Engineer: The target is a ModE family transcriptional regulator.

Target sequence: MRVTVGDVIAIGPGKIALLEALDATGSITAAAKSLDMSYRRAWLLIDETNKALKEPAVATAAGGAKGGGSALTDSGRALVALYRQIEDSALAACKTDIKRLLKLLAS

Starting minibinder sequence: SAENDIIRQLRKSSKKILKTVLKQFPTPEAQAKLSNSQLHSIINAMIRLTKYSEDPKAQKLYKLAKKEKKKKKPDPAIVFTILKKVLKVFAN

Analyst: Every structure and binding effect we discuss is a computational prediction, not a measurement.

Engineer: Should A2K+R48V be avoided?

Analyst: Yes, predicted binding drops, so the start remains the working design. There, binder Ala2 rests against target Leu102, while Arg48 in helix 3 forms a salt bridge with target Asp88 and a hydrogen bond to the target's Arg84 backbone. Valine can make neither bond, which may explain the drop, but the variant cannot be placed reliably and either mutation could be responsible.

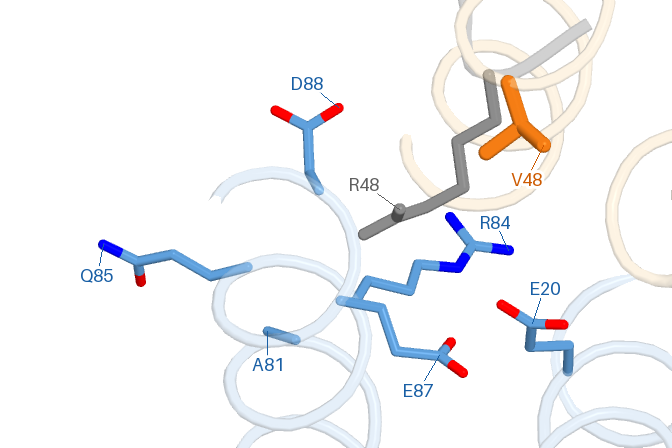
R48V near target Glu20, Arg84 and Asp88, with the old side chain gray, the new one orange and target residues blue. These views use one predicted model apiece and draw its polar contacts as dashes; the discussion ignores those that don't recur across predictions.

Engineer: How would you classify the effect of R11Y+K51Y on binding?

Analyst: Decreased, by prediction. Binder Arg11 in helix 1 pairs with target Glu87 and Asp88, and binder Lys51 in helix 3 grazes that aspartate. Removing positive charge beside this acidic patch plausibly hurts, though the variant's placement is too uncertain to say what either tyrosine does.

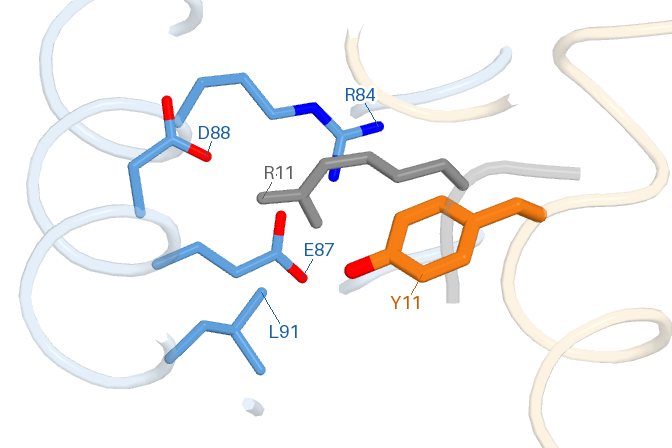
R11Y beside target Arg84, Glu87, Asp88 and Leu91.

Engineer: Would E3D+S13K bind weaker than the working design, or stronger?

Analyst: Probably neither; the predictions are roughly equal. In the binder's opening loop, Glu3 lies against target Lys95 and Lys99, whereas the shorter Asp3 only brushes target Ile98. Binder Lys13 settles against target Ala17, which serine hardly reaches. Gains and losses may cancel, and the pair is not kept.

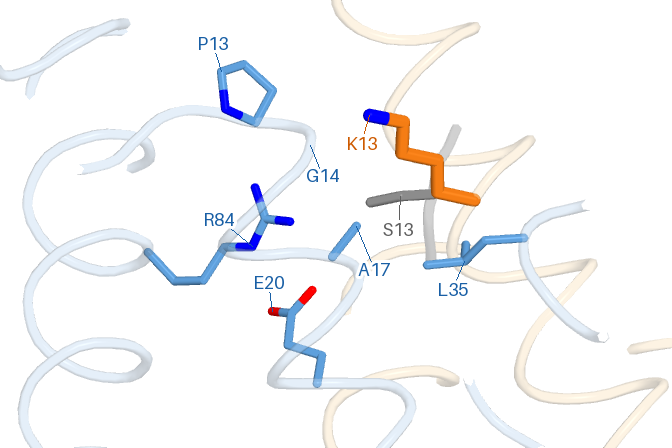
S13K with target Ala17, Glu20, Leu35 and Arg84.

Engineer: Can you tell me whether Q24R+S37N improves or worsens binding?

Analyst: It improves predicted binding greatly and becomes the working design. Binder Arg24 in helix 1 keeps glutamine's hydrogen bond to the target's Thr25 backbone and also reaches target Ala30. In helix 3, Asn37 trades serine's hydrogen bonds with target Asp23 and Arg77 for packing against that arginine. Contacts also shift near the binder's N-terminus, where Ala2, Asn4 and Ile6 now meet target Leu105, Ile98 and Leu91, respectively. This round cannot divide the credit.

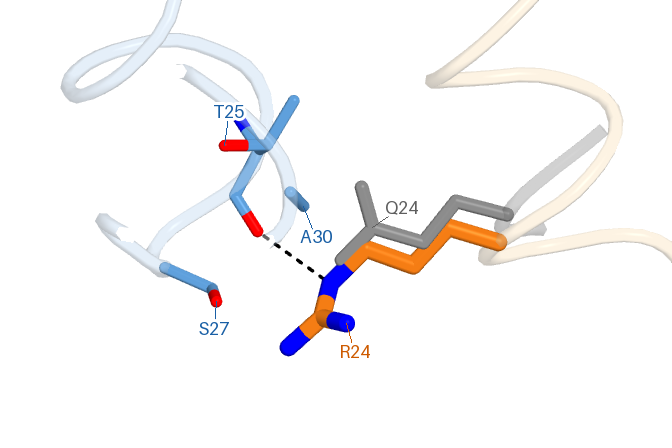
Q24R beside target Thr25, Ser27 and Ala30.

Engineer: Should L10Q be avoided?

Analyst: No, it gives a large predicted boost and is carried forward. Binder Leu10 in helix 1 lies against target Arg84, in a charged neighborhood. Glutamine hydrogen-bonds to target Glu87 and Asp88, so a polar donor probably suits this spot better than a hydrocarbon.

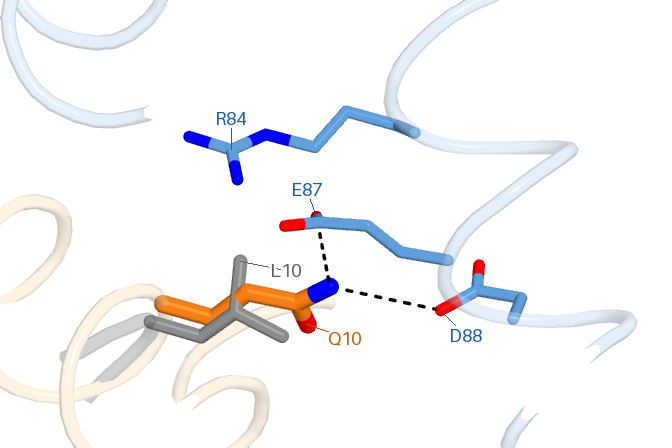
L10Q among target Arg84, Glu87 and Asp88.

Engineer: Is binding increased, decreased or unchanged with I6V?

Analyst: Unchanged in the prediction, so binder Ile6 stays. Both side chains sit against target Glu87 and Leu91, suggesting that a slightly smaller hydrophobic residue suffices at this helix 1 position.

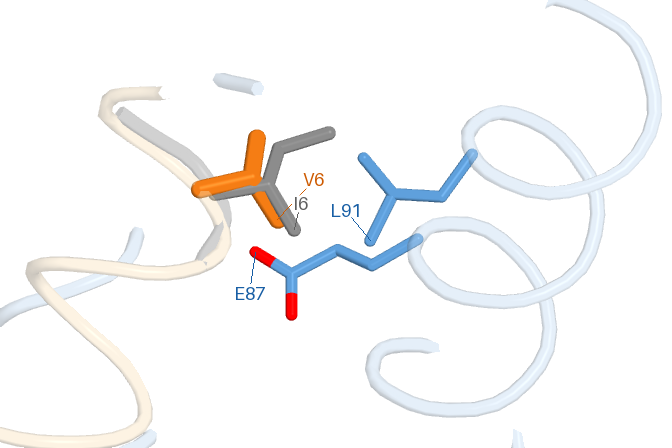
I6V next to target Glu87 and Leu91.

Engineer: Would the K16A variant bind weaker or stronger?

Analyst: Probably neither; it is computed to be about equal and is set aside. Binder Lys16 in helix 1 forms a salt bridge with target Asp36, while alanine just skims target Ser34. The bridge seems dispensable, although a new contact between binder Thr20 and target Ala30 could compensate.

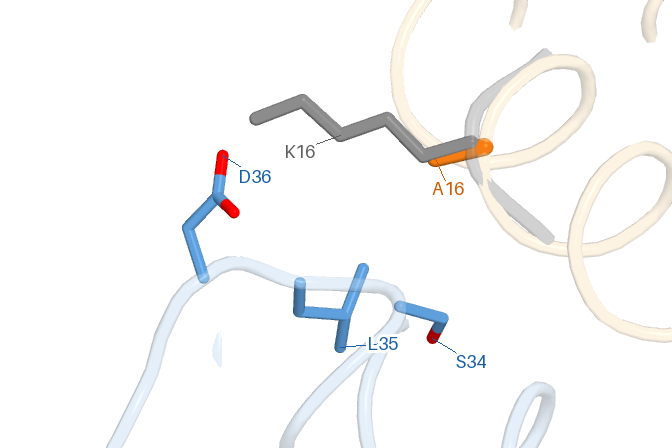
K16A near target Ser34, Leu35 and Asp36.

Engineer: Does Y52R improve or worsen binding?

Analyst: Neither; the prediction looks neutral, and Tyr52 stays. This binder loop residue hydrogen-bonds to target Asp88 and leans on target Leu91. Arginine keeps the packing and makes a salt bridge instead, but binder Gln10 loses its bond to the same aspartate, perhaps offsetting any gain.

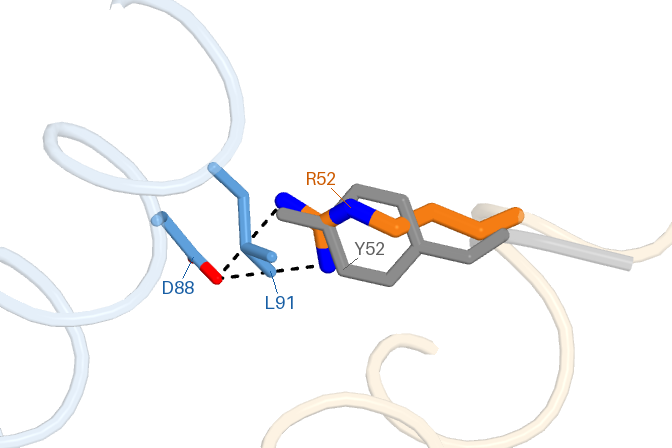
Y52R with target Asp88 and Leu91.

Engineer: Is I6K a mutation to avoid?

Analyst: Yes, predicted binding falls sharply. Binder Lys6 retains isoleucine's contact with target Glu87 but loses target Leu91. Despite some new contacts elsewhere, binder Ala2 and Asn4 lose target Leu105 and Ile98, and binder Gln10 loses its bond to target Asp88. Since valine is tolerated, the likely problem is a charge where hydrophobic packing is needed.

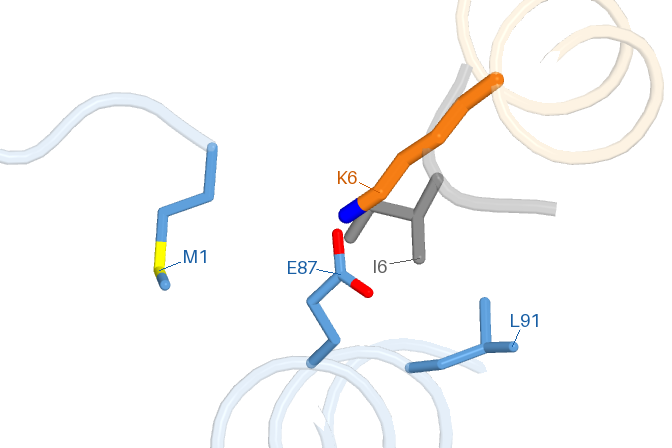
I6K near target Met1, Glu87 and Leu91.

Engineer: Classify the effect of N4P on binding.

Analyst: Increased, according to the prediction, and it joins the working design. Asn4 in the binder's opening loop touches target Ile98; proline touches target Leu91 as well, although binder Ala2 slips off target Leu105. The nonpolar ring probably suits this hydrophobic surface and may also steady the loop.

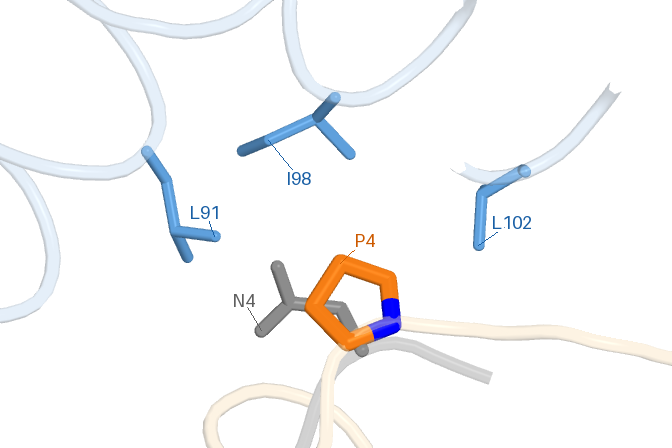
N4P beside target Leu91, Ile98 and Leu102.

Engineer: Would R24K bind weaker than the working design, or stronger?

Analyst: Roughly the same is expected, so binder Arg24 remains. Lysine preserves the hydrogen bond to the target's Thr25 backbone and the contact with target Ala30. It adds a bond to target Ser27, without evident benefit.

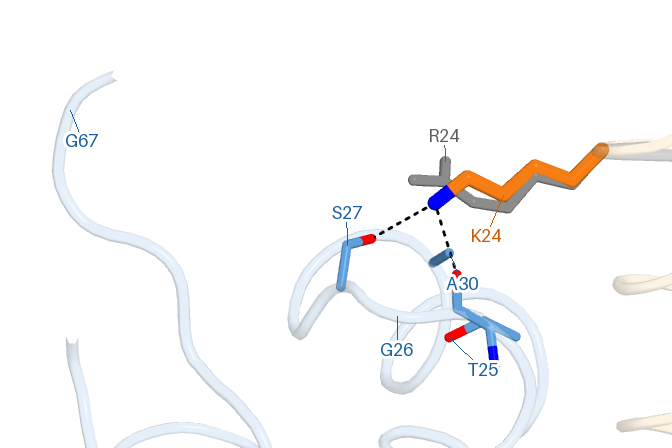
R24K with target Thr25, Ser27 and Ala30.

Engineer: Can you tell me whether R24Q improves or worsens binding?

Analyst: Neither; the reversion is modelled as neutral and is not kept. Binder Gln24 still bonds to the target's Thr25 backbone, though it misses target Ala30, and binder Phe25 loses its contact with that threonine. This hints that S37N matters more in the earlier Q24R+S37N gain, but the surrounding design has changed since then.

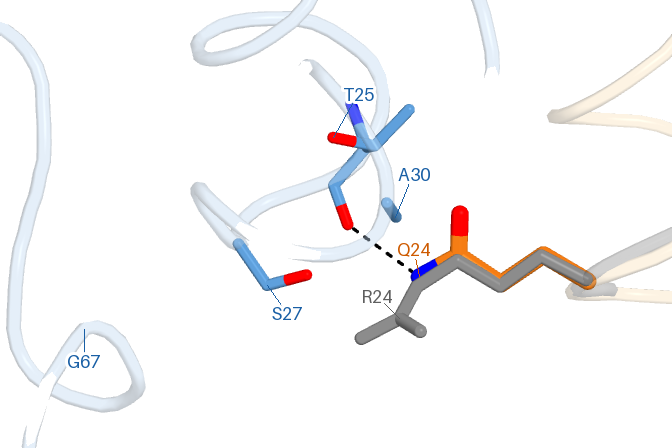
R24Q near target Thr25, Ser27 and Ala30.

Engineer: Should R48K be avoided?

Analyst: Yes, computed binding drops. In the working design, binder Arg48 now forms a salt bridge with target Glu20 and lies against both that residue and target Arg84, despite the latter's like charge. Lysine keeps the bridge but loses the packing on the glutamate, and binder Gln10 loses contact with target Arg84. Arginine's broad, flat end seems to offer a fit that charge alone cannot.

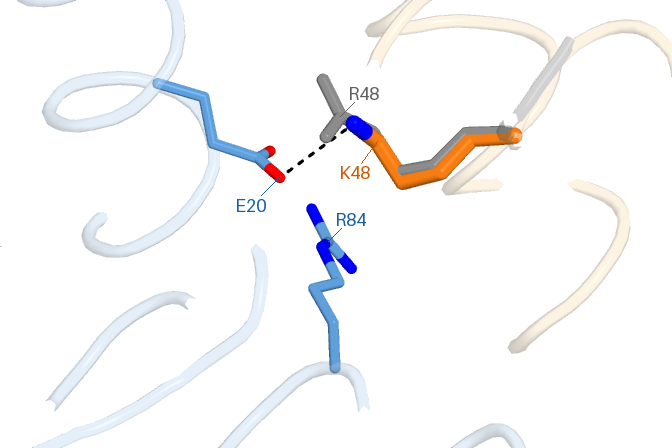
R48K with target Glu20 and Arg84.

Engineer: How would you classify the effect of K16E?

Analyst: Predicted binding is unchanged, and binder Lys16 stays. Glutamate gives up the salt bridge with target Asp36 and only grazes target Ser34. Even reversing the charge is tolerated, so the bridge probably contributes little.

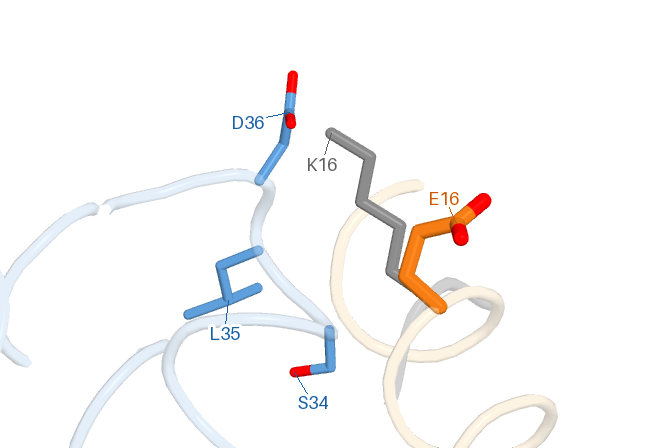
K16E beside target Ser34, Leu35 and Asp36.

Engineer: Would the Q10R variant bind weaker or stronger?

Analyst: Probably neither; they are modelled as about equal, so binder Gln10 is retained. Arginine replaces the hydrogen bonds to target Glu87 and Asp88 with salt bridges, but brings positive charge close to target Arg84. Attraction and repulsion may balance.

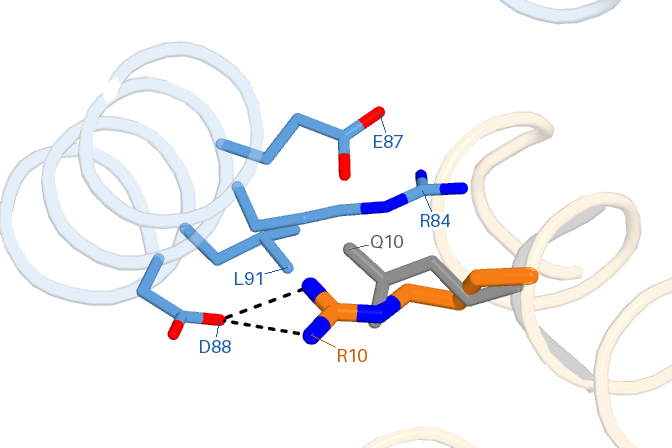
Q10R among target Arg84, Glu87, Asp88 and Leu91.

Engineer: Does Q38N improve or worsen binding?

Analyst: Neither, by prediction, and it is left out. Binder Gln38 in helix 3 now only skirts target residues Asp23 through Gly26. Asparagine gains a hydrogen bond to the target's Asp23 backbone, while binder Arg24 loses packing against target Thr25, possibly an even trade.

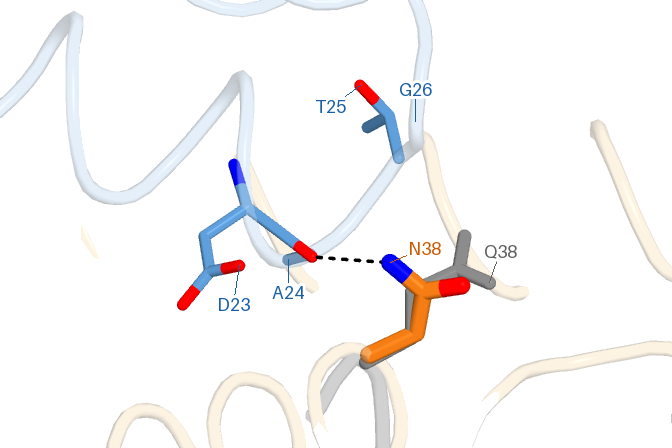
Q38N near target Asp23, Ala24, Thr25 and Gly26.

Engineer: Should I7E+R24K be avoided?

Analyst: Not necessarily; it is predicted to be neutral, and the working design stands. Binder Ile7 in helix 1 rests on target Leu91, which glutamate scarcely reaches. Binder Lys24 again bonds to target Ser27 and the Thr25 backbone. As R24K alone is also neutral, position 7 appears fairly tolerant.

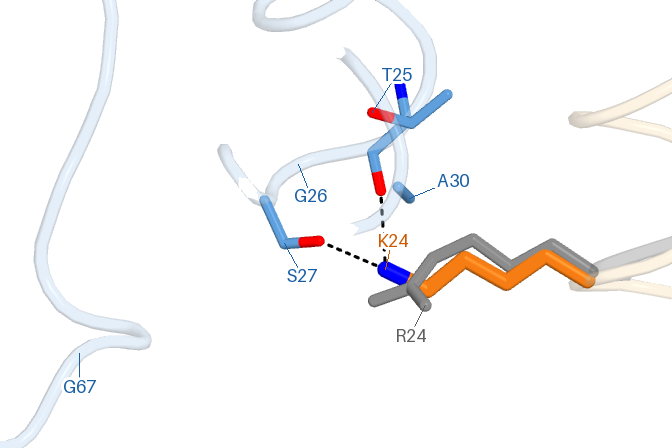
R24K beside target Thr25, Gly26 and Ser27.

Engineer: Is binding increased, decreased or unchanged with A2I+R48Y?

Analyst: Decreased in the prediction, so the pair is dropped. Binder Ile2 nestles against target Leu102, Leu105 and Ser107, which alanine only brushes. Binder Tyr48 still meets target Arg84 but loses the salt bridge with target Glu20, and binder Pro4 and Gln10 lose packing on target Ile98 and Arg84. Given R48K, losing arginine is a plausible cause, though this round does not isolate it.

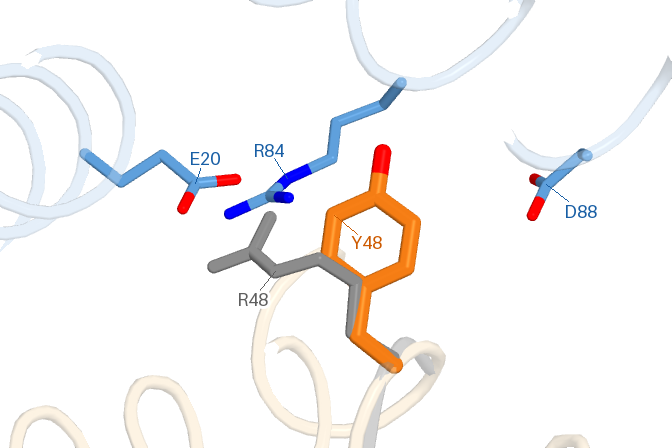
R48Y with target Glu20, Arg84 and Asp88.

Engineer: Would K16T bind weaker than the working design, or stronger?

Analyst: Probably neither; expected binding is roughly equal, and it is not adopted. Binder Thr16 exchanges the salt bridge with target Asp36 for a hydrogen bond to the target's Ser34 backbone, again suggesting a permissive position.

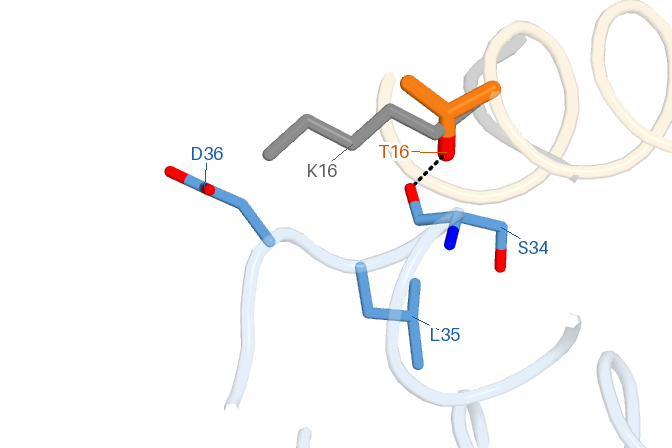
K16T near target Ser34, Leu35 and Asp36.

Engineer: Which design comes out best overall?

Analyst: The one carrying N4P+L10Q+Q24R+S37N. It is predicted to bind far better than the start, and its interface is modelled with confidence.

Final sequence: SAEPDIIRQQRKSSKKILKTVLKRFPTPEAQAKLSNNQLHSIINAMIRLTKYSEDPKAQKLYKLAKKEKKKKKPDPAIVFTILKKVLKVFAN

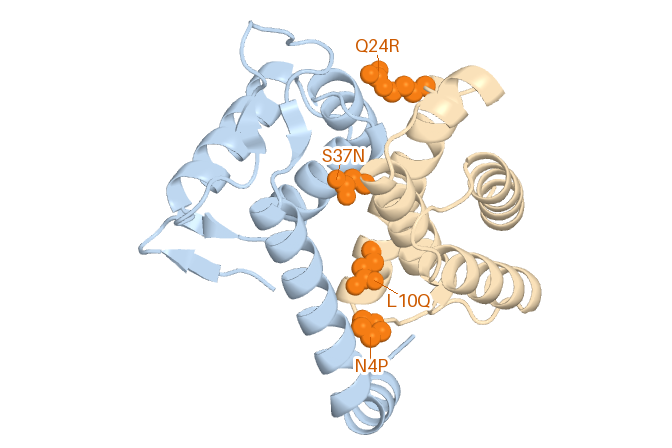
The whole final complex, with the target pale blue, the binder pale orange and side chains that differ from the start as orange spheres.

Engineer: What does this target want from a binder?

Analyst: The predictions favor nonpolar side chains against target Leu91 and Ile98, with proline at binder position 4 and isoleucine or valine at 6. Beside that patch, target Glu87 and Asp88 favor a hydrogen-bond donor at binder position 10, either glutamine or arginine, with binder Lys51 and Tyr52 also engaging the aspartate. At binder position 48, against target Glu20 and Arg84, arginine fares best of the residues tried.

Elsewhere, binder Ile17, Val21 and Ser41 cover the target's Glu20 to Ala24 stretch, though no mutation tests them. Arginine, lysine and glutamine at binder position 24 all reach the target's Thr25 backbone. Binder Asn37, against target Arg77, looks worth keeping, although it is never tested alone. Binder position 16 accepts varied chemistry, and 7 and 38 tolerate the changes tried.

The predictions argue against lysine at binder position 6, leucine at 10 and replacing Arg48, even with lysine. They also disfavor swapping binder Arg11 and Lys51 together for tyrosines.